Mutating a minibinder against a MarR-type protein

The target is an HTH marR-type domain-containing protein, named for its helix-turn-helix fold. The site is a mostly helical surface with a mix of aromatic, polar and charged side chains.

Target sequence: MSRSDTDLWFSFVRAHRSILKEIERRLAAEKLPPYAWYDVLWGLESGPEGTRRMHELADRLVIERYNLTRLIDRLEAQGLVQRSRSSEDGRAAFASITDEGRALRKQMWQIYQSAVQELFLSAFSDQEQTQFAHGLDQAARQARQPSNT

Starting minibinder, 93 residues: SKEKEKVKKLFKRILKAFKDFLKFIKKLNGLKELSPETQKYIEKSLSKIEKAVAAGKLTEDQLRFEFGAVAHKVGKAYNSPEAVANFRYDINQ

In silico complex, binder last:
């Protein structure tokens, strides 16, 4: 693989960082919470009955468990999420999105969706988007795999 | 072969995830059923994938690609890109 192949990587890094920064700015302009709150709320809403086990949610969001716990603390304090524990396993912690959380996620989605369409997706055809998504998913898989082949 | 058995096992797992994805699309859009056109597209697409798996014609990577493409088209038809993203995550675990 030649050195010219790494320019795609640098373009991806810069685009990702620039677009996220602009999404955060747009959310803040509407007095909405940071993007990380959206991630948690959607991660829960997309789960069965709006509920997920905490370690599953951390894995889905690709963040450290203690960072997730801090986010959930803030969300719970505002009534956006509820925590619970399994009576069968007291260490199994669950989080569920509330109706207030669903309403906030829906509001944030309007800003987030518009930004992603305008800033990112408009640069690609449907075929390019499908191929790009597939390649990114494959890369994420490889990054998660231990080297034991 | 072991490779063909791995693909068949993956197919069953992804098919379950795909059915859950379709339920979620319907929930997000307040629908009892997807449109007849979309249902026909799904049935035709899944039949093609199933036949290719049975014939040993797909690798695991190709299987993920095929389902990803089907999910993308359905998600676009129902303006539900986040559901597609969750499906892609689920099949790449």
């Amino acid at each position: 693989m030649s050195r010219s192949d790494t320019d795609l990587w640098f373009s991806f890094v810069r685009a990702h960082r620039s677009i996220l920064k602009e999404i955060e700015r747009r959310l803040a302009a509407e007095k909405l919470p940071p993007y990380a709150w959206y991630d948690v709320l959607w991660g829960l809403e997309s789960g069965p009955e709006g509920t997920r086990r905490m370690h599953e949610l951390a894995d889905r969001l690709v963040i450290e468990r203690y960072n997730l716990t801090r986010l959930i603390d803030r969300l719970e304090a505002q009534g956006l999420v509820q925590r619970s524990r399994s009576s069968e396993d007291g260490r199994a912690a669950f989080a569920s999105i509330t109706d207030e959380g669903r309403a906030l996620r829906k509001q944030m989605w309007q800003i987030y969706q518009s930004a992603v369409q305008e800033l990112f997706l408009s640069a690609f055809s449907d075929q390019e988007q499908t191929q790009f998504a597939h390649g990114l998913d494959q890369a994420a898989r490889q990054a998660r795999q231990p080297s034991n082949t | 072969s072991k490779e063909k058995e791995k693909v068949k096992k993956l197919f069953k797992r992804i098919l379950k995830a795909f059915k859950d994805f379709l339920k979620f699309i319907k929930k997000l859009n307040g629908l009892k059923e997807l449109s007849p056109e979309t249902q026909k597209y799904i049935e035709k697409s899944l039949s093609k994938i199933e036949k290719a798996v049975a014939a040993g014609k797909l690798t695991e990577d190709q299987l993920r690609f095929e389902f990803g493409a089907v999910a993308h088209k359905v998600g676009k038809a129902y303006n539900s890109p986040e559901a597609v993203a969750n499906f892609r995550y689920d099949i790449n675990q």

All structures and binding effects described here are computed, and none has been measured. Each candidate mutates the working design, meaning the best binder so far.

Binder R64, in helix 3, sits near the like charge of target R141, while binder R88, in helix 4, lies against target A133 and forms a salt bridge with D137. What does R64→F + R88→M do?

Predicted affinity is far lower, and the pair is dropped. F64 only grazes target R141, M88 touches D137 without a charge to pair with it, and binder D61 loses its hydrogen bond to target H134. Losing the salt bridge may outweigh any relief of repulsion, though the two mutations cannot be separated here.

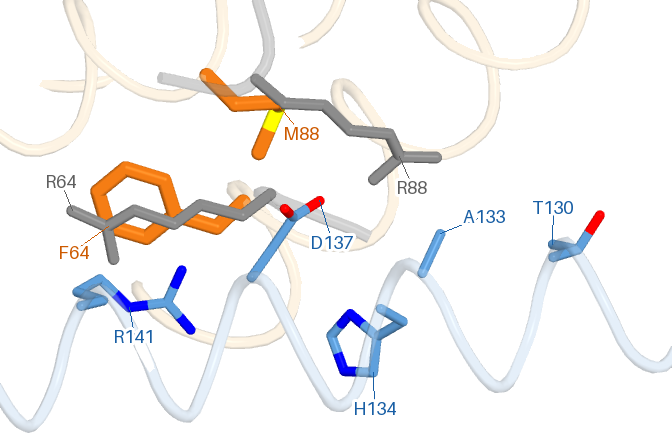
R64→F + R88→M near target H134, D137 and R141, with old side chains gray, new ones orange and target residues blue. Throughout, dashed lines are the polar contacts of just the one model drawn; a bond that most other predictions lack is treated as absent in the text.

Binder N86, in helix 4, makes only slight contact with target S46 and R60. How does N86→D fare?

It scores about level with the working design and is not kept. D86 hydrogen-bonds to target W42 and S46 and forms a salt bridge with R60. The cost of stripping water from a carboxylate may cancel these additions.

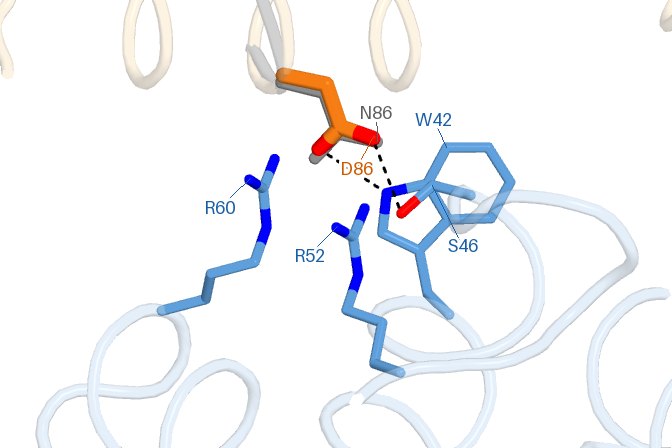
N86→D with target W42, S46, R52 and R60.

Binder F65, in helix 3, rests on target T130, Q131 and H134. Binder N92, in helix 4, touches target D137 and R141 and makes backbone hydrogen bonds with R141 and R144. What follows from F65→S + N92→W?

The result is a large predicted loss. W92 spreads over target H134, D137, Q138 and R141, but S65 retains only H134, and the bond from binder D61 to that histidine disappears. Removing the phenyl ring is a plausible cause, although the tryptophan could also contribute.

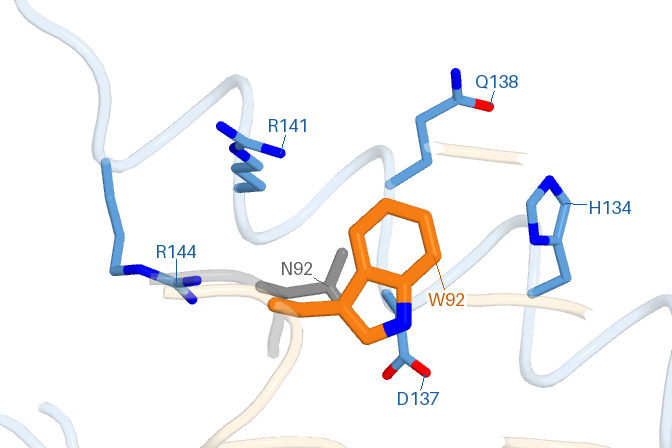
N92→W with target H134, D137, Q138, R141 and R144.

Binder D90, in helix 4, forms a salt bridge with target R60. Does lengthening it through D90→E matter?

Predicted affinity is essentially unchanged, so D90 stays. Glutamate makes the same bridge, suggesting that either acid can reach the flexible arginine.

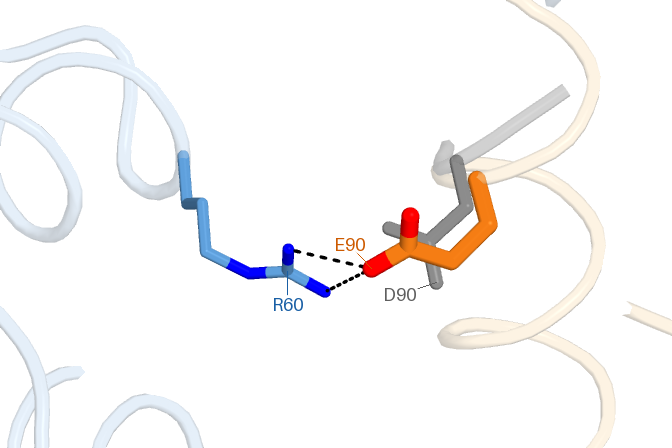
D90→E beside target R60.

Binder A69, in helix 3, just brushes target T130. What is the effect of A69→Y?

This mutation is expected to reduce affinity and is discarded. The tyrosine does settle against T130, so the contacts do not explain the loss.

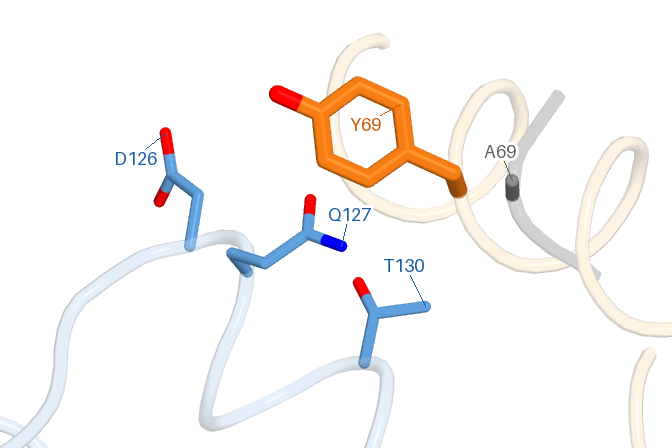
A69→Y with target D126, Q127 and T130.

Binder R88 still touches target A133 and pairs with D137. What happens with R88→F alone?

The candidate scores far below the working design. Its modelled placement is too uncertain for contacts to be read. Both uncharged replacements at this position accompany large predicted losses, which suggests that the salt bridge matters.

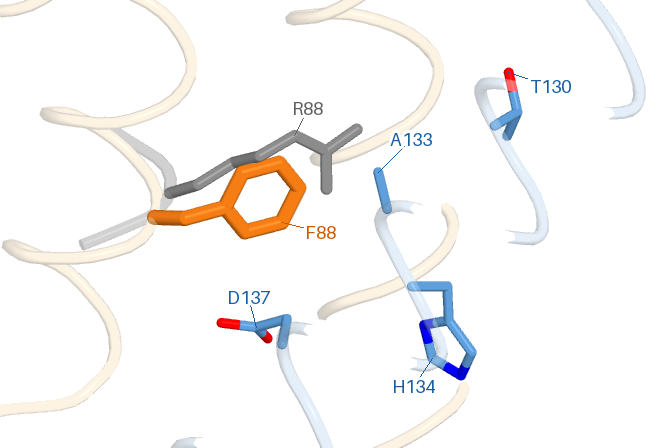
R88→F with target T130, A133, H134 and D137.

Binder H72, in helix 3, lightly skims target D126, Q129 and T130. How does H72→F compare?

Predicted affinity is higher, and F72 joins the working design. The ring lies against target D126 and Q129, while binder N92 changes how it hydrogen-bonds to target R141. Being less polar than histidine, phenylalanine probably makes a better partner for the carbon portions of D126 and Q129.

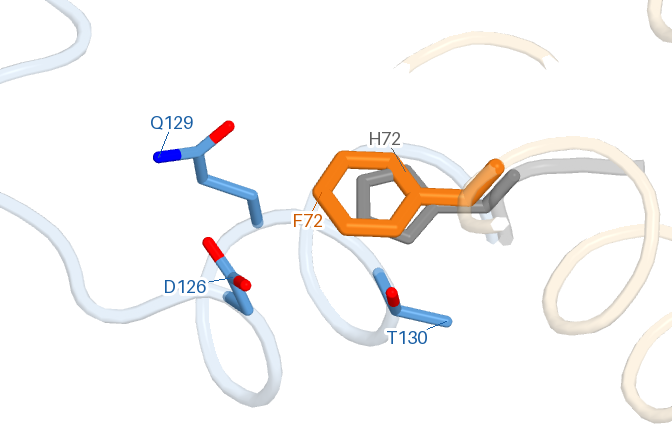
H72→F with target D126, Q129 and T130.

In helix 4, binder P81 leans on target W109. Binder E82 touches target W42 and W109, hydrogen-bonds to W109 and forms a salt bridge with R105. What comes of P81→Q + E82→P?

The pair is predicted to strengthen binding, and both mutations are carried forward. Q81 has no consistent target contact, while P82 lies against both tryptophans without the former polar bonds. Proline's nonpolar ring may suit this aromatic patch, and it is often tolerated at the start of a helix, but neither mutation can be credited alone.

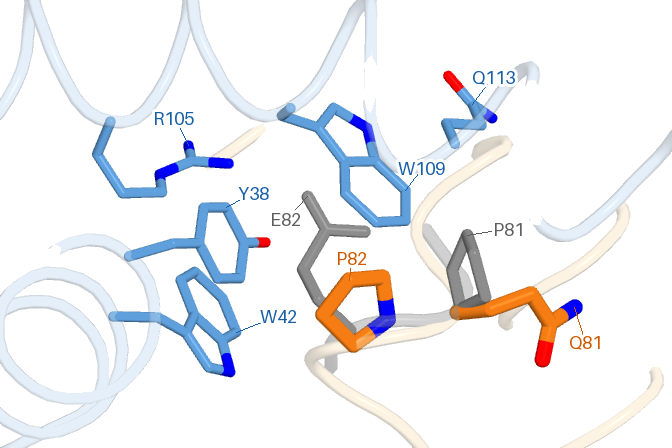
P81→Q + E82→P with target Y38, W42, R105 and W109.

Binder G68, in helix 3, has no lasting contact with the target, and binder N86 now hydrogen-bonds to target S46. Where does G68→Y + N86→D land?

It scores far below the working design. Y68 scarcely reaches target H134, while D86 again bonds with W42, S46 and R60. Since N86→D was neutral earlier, suspicion falls on the tyrosine.

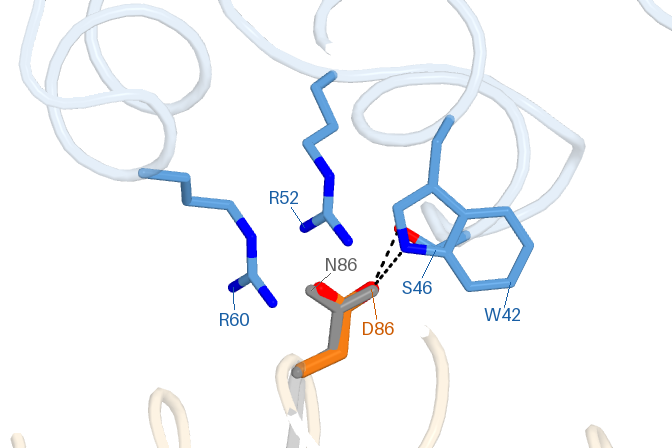
N86→D among target W42, S46, R52 and R60.

Binder F65 spans target T130, Q131 and H134. What does F65→M change?

Predicted affinity is lower, so phenylalanine stays. Like serine before it, methionine touches only H134. A flexible hydrophobic chain apparently cannot cover this surface as a flat ring does.

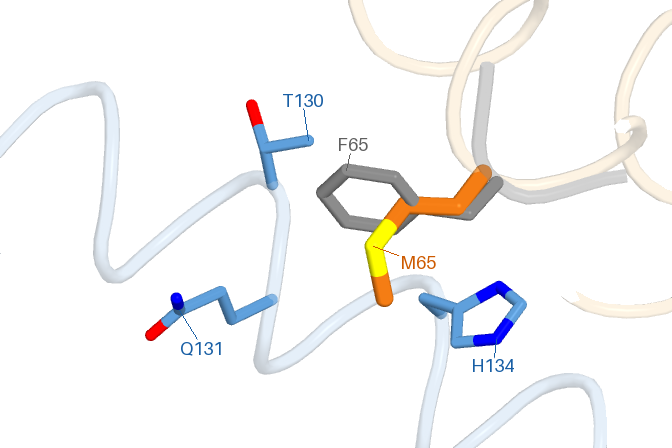
F65→M with target T130, Q131 and H134.

Binder L28, in helix 1, sits against target W42. How does the design respond to L28→Q?

There is no clear predicted change, and L28 remains. Glutamine makes only glancing contact with W42, so the leucine's packing probably contributes little.

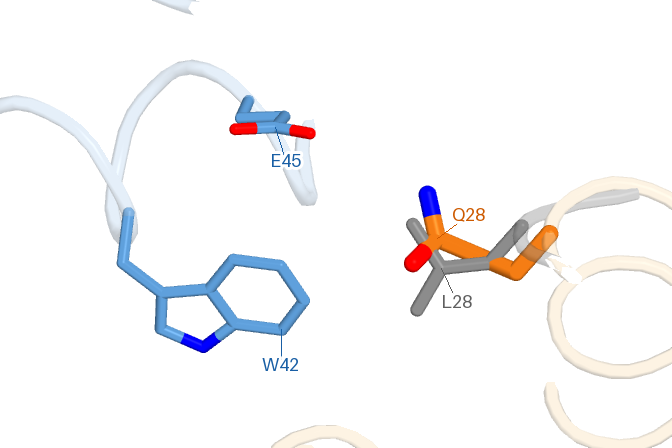
L28→Q with target W42 and E45.

With binder F65 on target T130, Q131 and H134, and binder G68 lacking a regular partner, what does F65→L + G68→Y bring?

It brings a large predicted loss. L65 keeps only H134, and Y68 presses on target T130 and A133. Binder L28 and R88 lose their packing against target W42 and D137 respectively, and binder D61 loses its bond to H134. The interface may have shifted, and either mutation could be responsible.

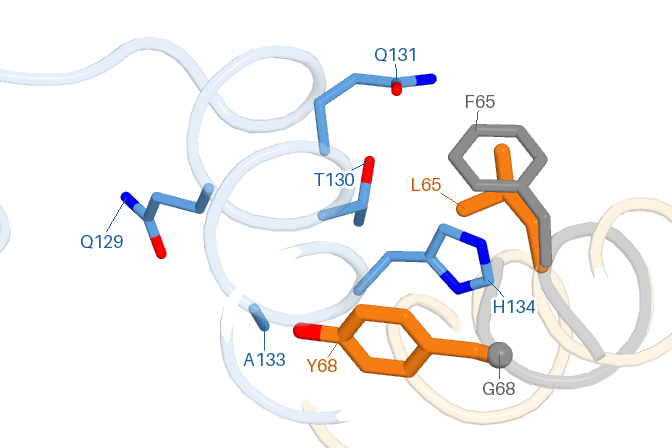
F65→L + G68→Y with target T130, Q131, A133 and H134.

What does G68→Y do by itself, replacing a binder glycine that has no stable target contact?

It is predicted to weaken binding greatly, so glycine stays. Y68 again meets target T130 and A133. Binder F72 and N86 gain some packing, but binder F65 loses target Q131. All three candidates containing Y68 fare very poorly, plausibly because its bulk keeps helix 3 from seating closely.

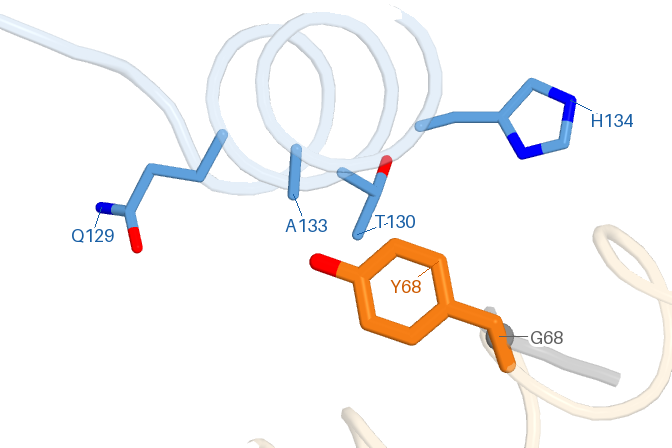
G68→Y with target Q129, T130, A133 and H134.

Binder D61, in helix 3, now hydrogen-bonds to target H134 and Q138, and binder F72 covers target D126 and Q129. How does D61→E + F72→M perform?

The pair is expected to reduce affinity and is not adopted. E61 trades its hydrogen bonds for a salt bridge with target R141, while M72 leaves D126 and touches Q129, T130 and A133. The loss could reflect the missing bonds, the missing ring or both.

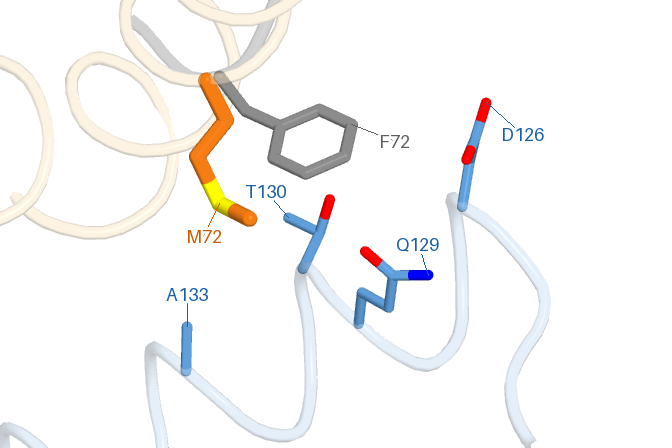
F72→M with target D126, Q129, T130 and A133.

Binder N86 still hydrogen-bonds to target S46. What does N86→D do alone, now that the binder carries F72, Q81 and P82?

Predicted affinity is about the same, and asparagine is retained. D86 keeps the S46 bond and adds a salt bridge with target R60. Binder D90 already pairs with that arginine, so a second acid may add little.

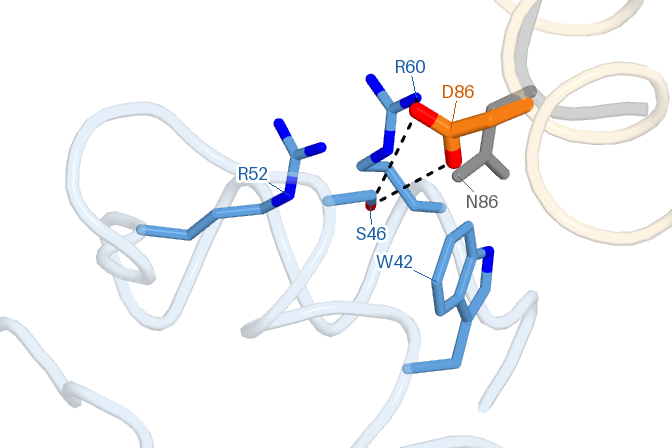
N86→D near target W42, S46, R52 and R60.

Binder A83, in helix 4, is only marginally in contact with target W42. What results from A83→G?

It scores on a par with the working design, which keeps alanine. Glycine's contact with W42 is also faint, suggesting that the methyl group does little at the interface.

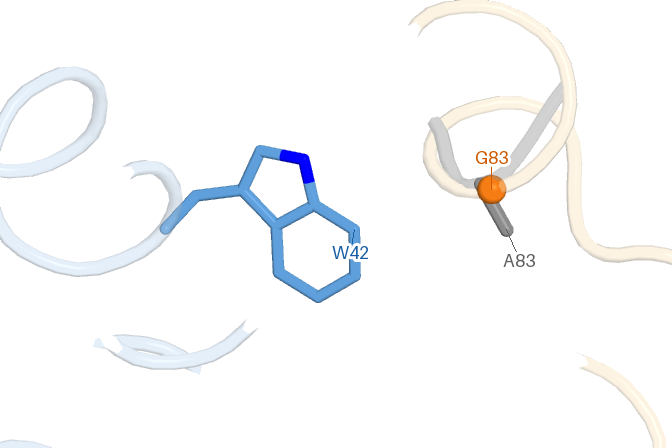
A83→G beside target W42.

The best design overall carries H72→F + P81→Q + E82→P. Its predicted affinity is far higher than that of the starting design, and its interface is modelled with confidence.

Final sequence: SKEKEKVKKLFKRILKAFKDFLKFIKKLNGLKELSPETQKYIEKSLSKIEKAVAAGKLTEDQLRFEFGAVAFKVGKAYNSQPAVANFRYDINQ

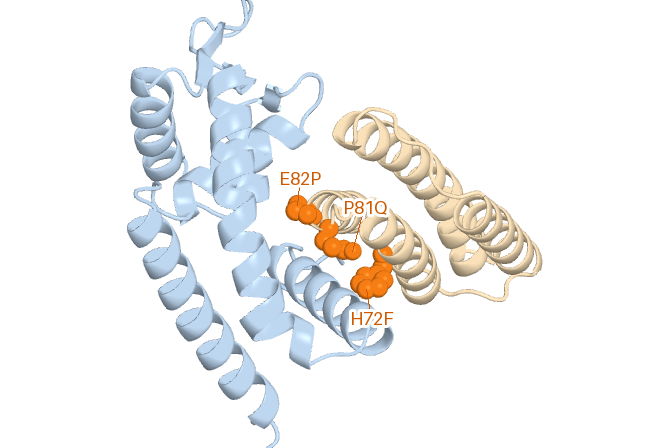
The whole final complex, with the target pale blue, the binder pale orange and the side chains from H72→F + P81→Q + E82→P as orange spheres.

On binder helix 3, the predictions favor two aromatic rings: F65 over target T130, Q131 and H134, and F72 against target D126 and Q129. Between them, they favor keeping binder G68 and A69 small. Binder D61 supplies hydrogen bonds to target H134 and Q138, though it is never changed alone.

On helix 4, they favor a positive R88 facing target D137, and Q81 together with P82, which puts a nonpolar ring against target W42 and W109. Either acid serves at binder position 90, opposite target R60. Other modelled contacts remain untested, including binder F24 on target W42 and S46, and binder K76 paired with target D126. Binder positions 28, 83 and 86 tolerate the mutations tried.

The predictions argue against tyrosine at binder position 68 or 69, giving up the ring at 65 and removing the charge at 88. Extra contacts alone do not ensure a predicted gain against this target.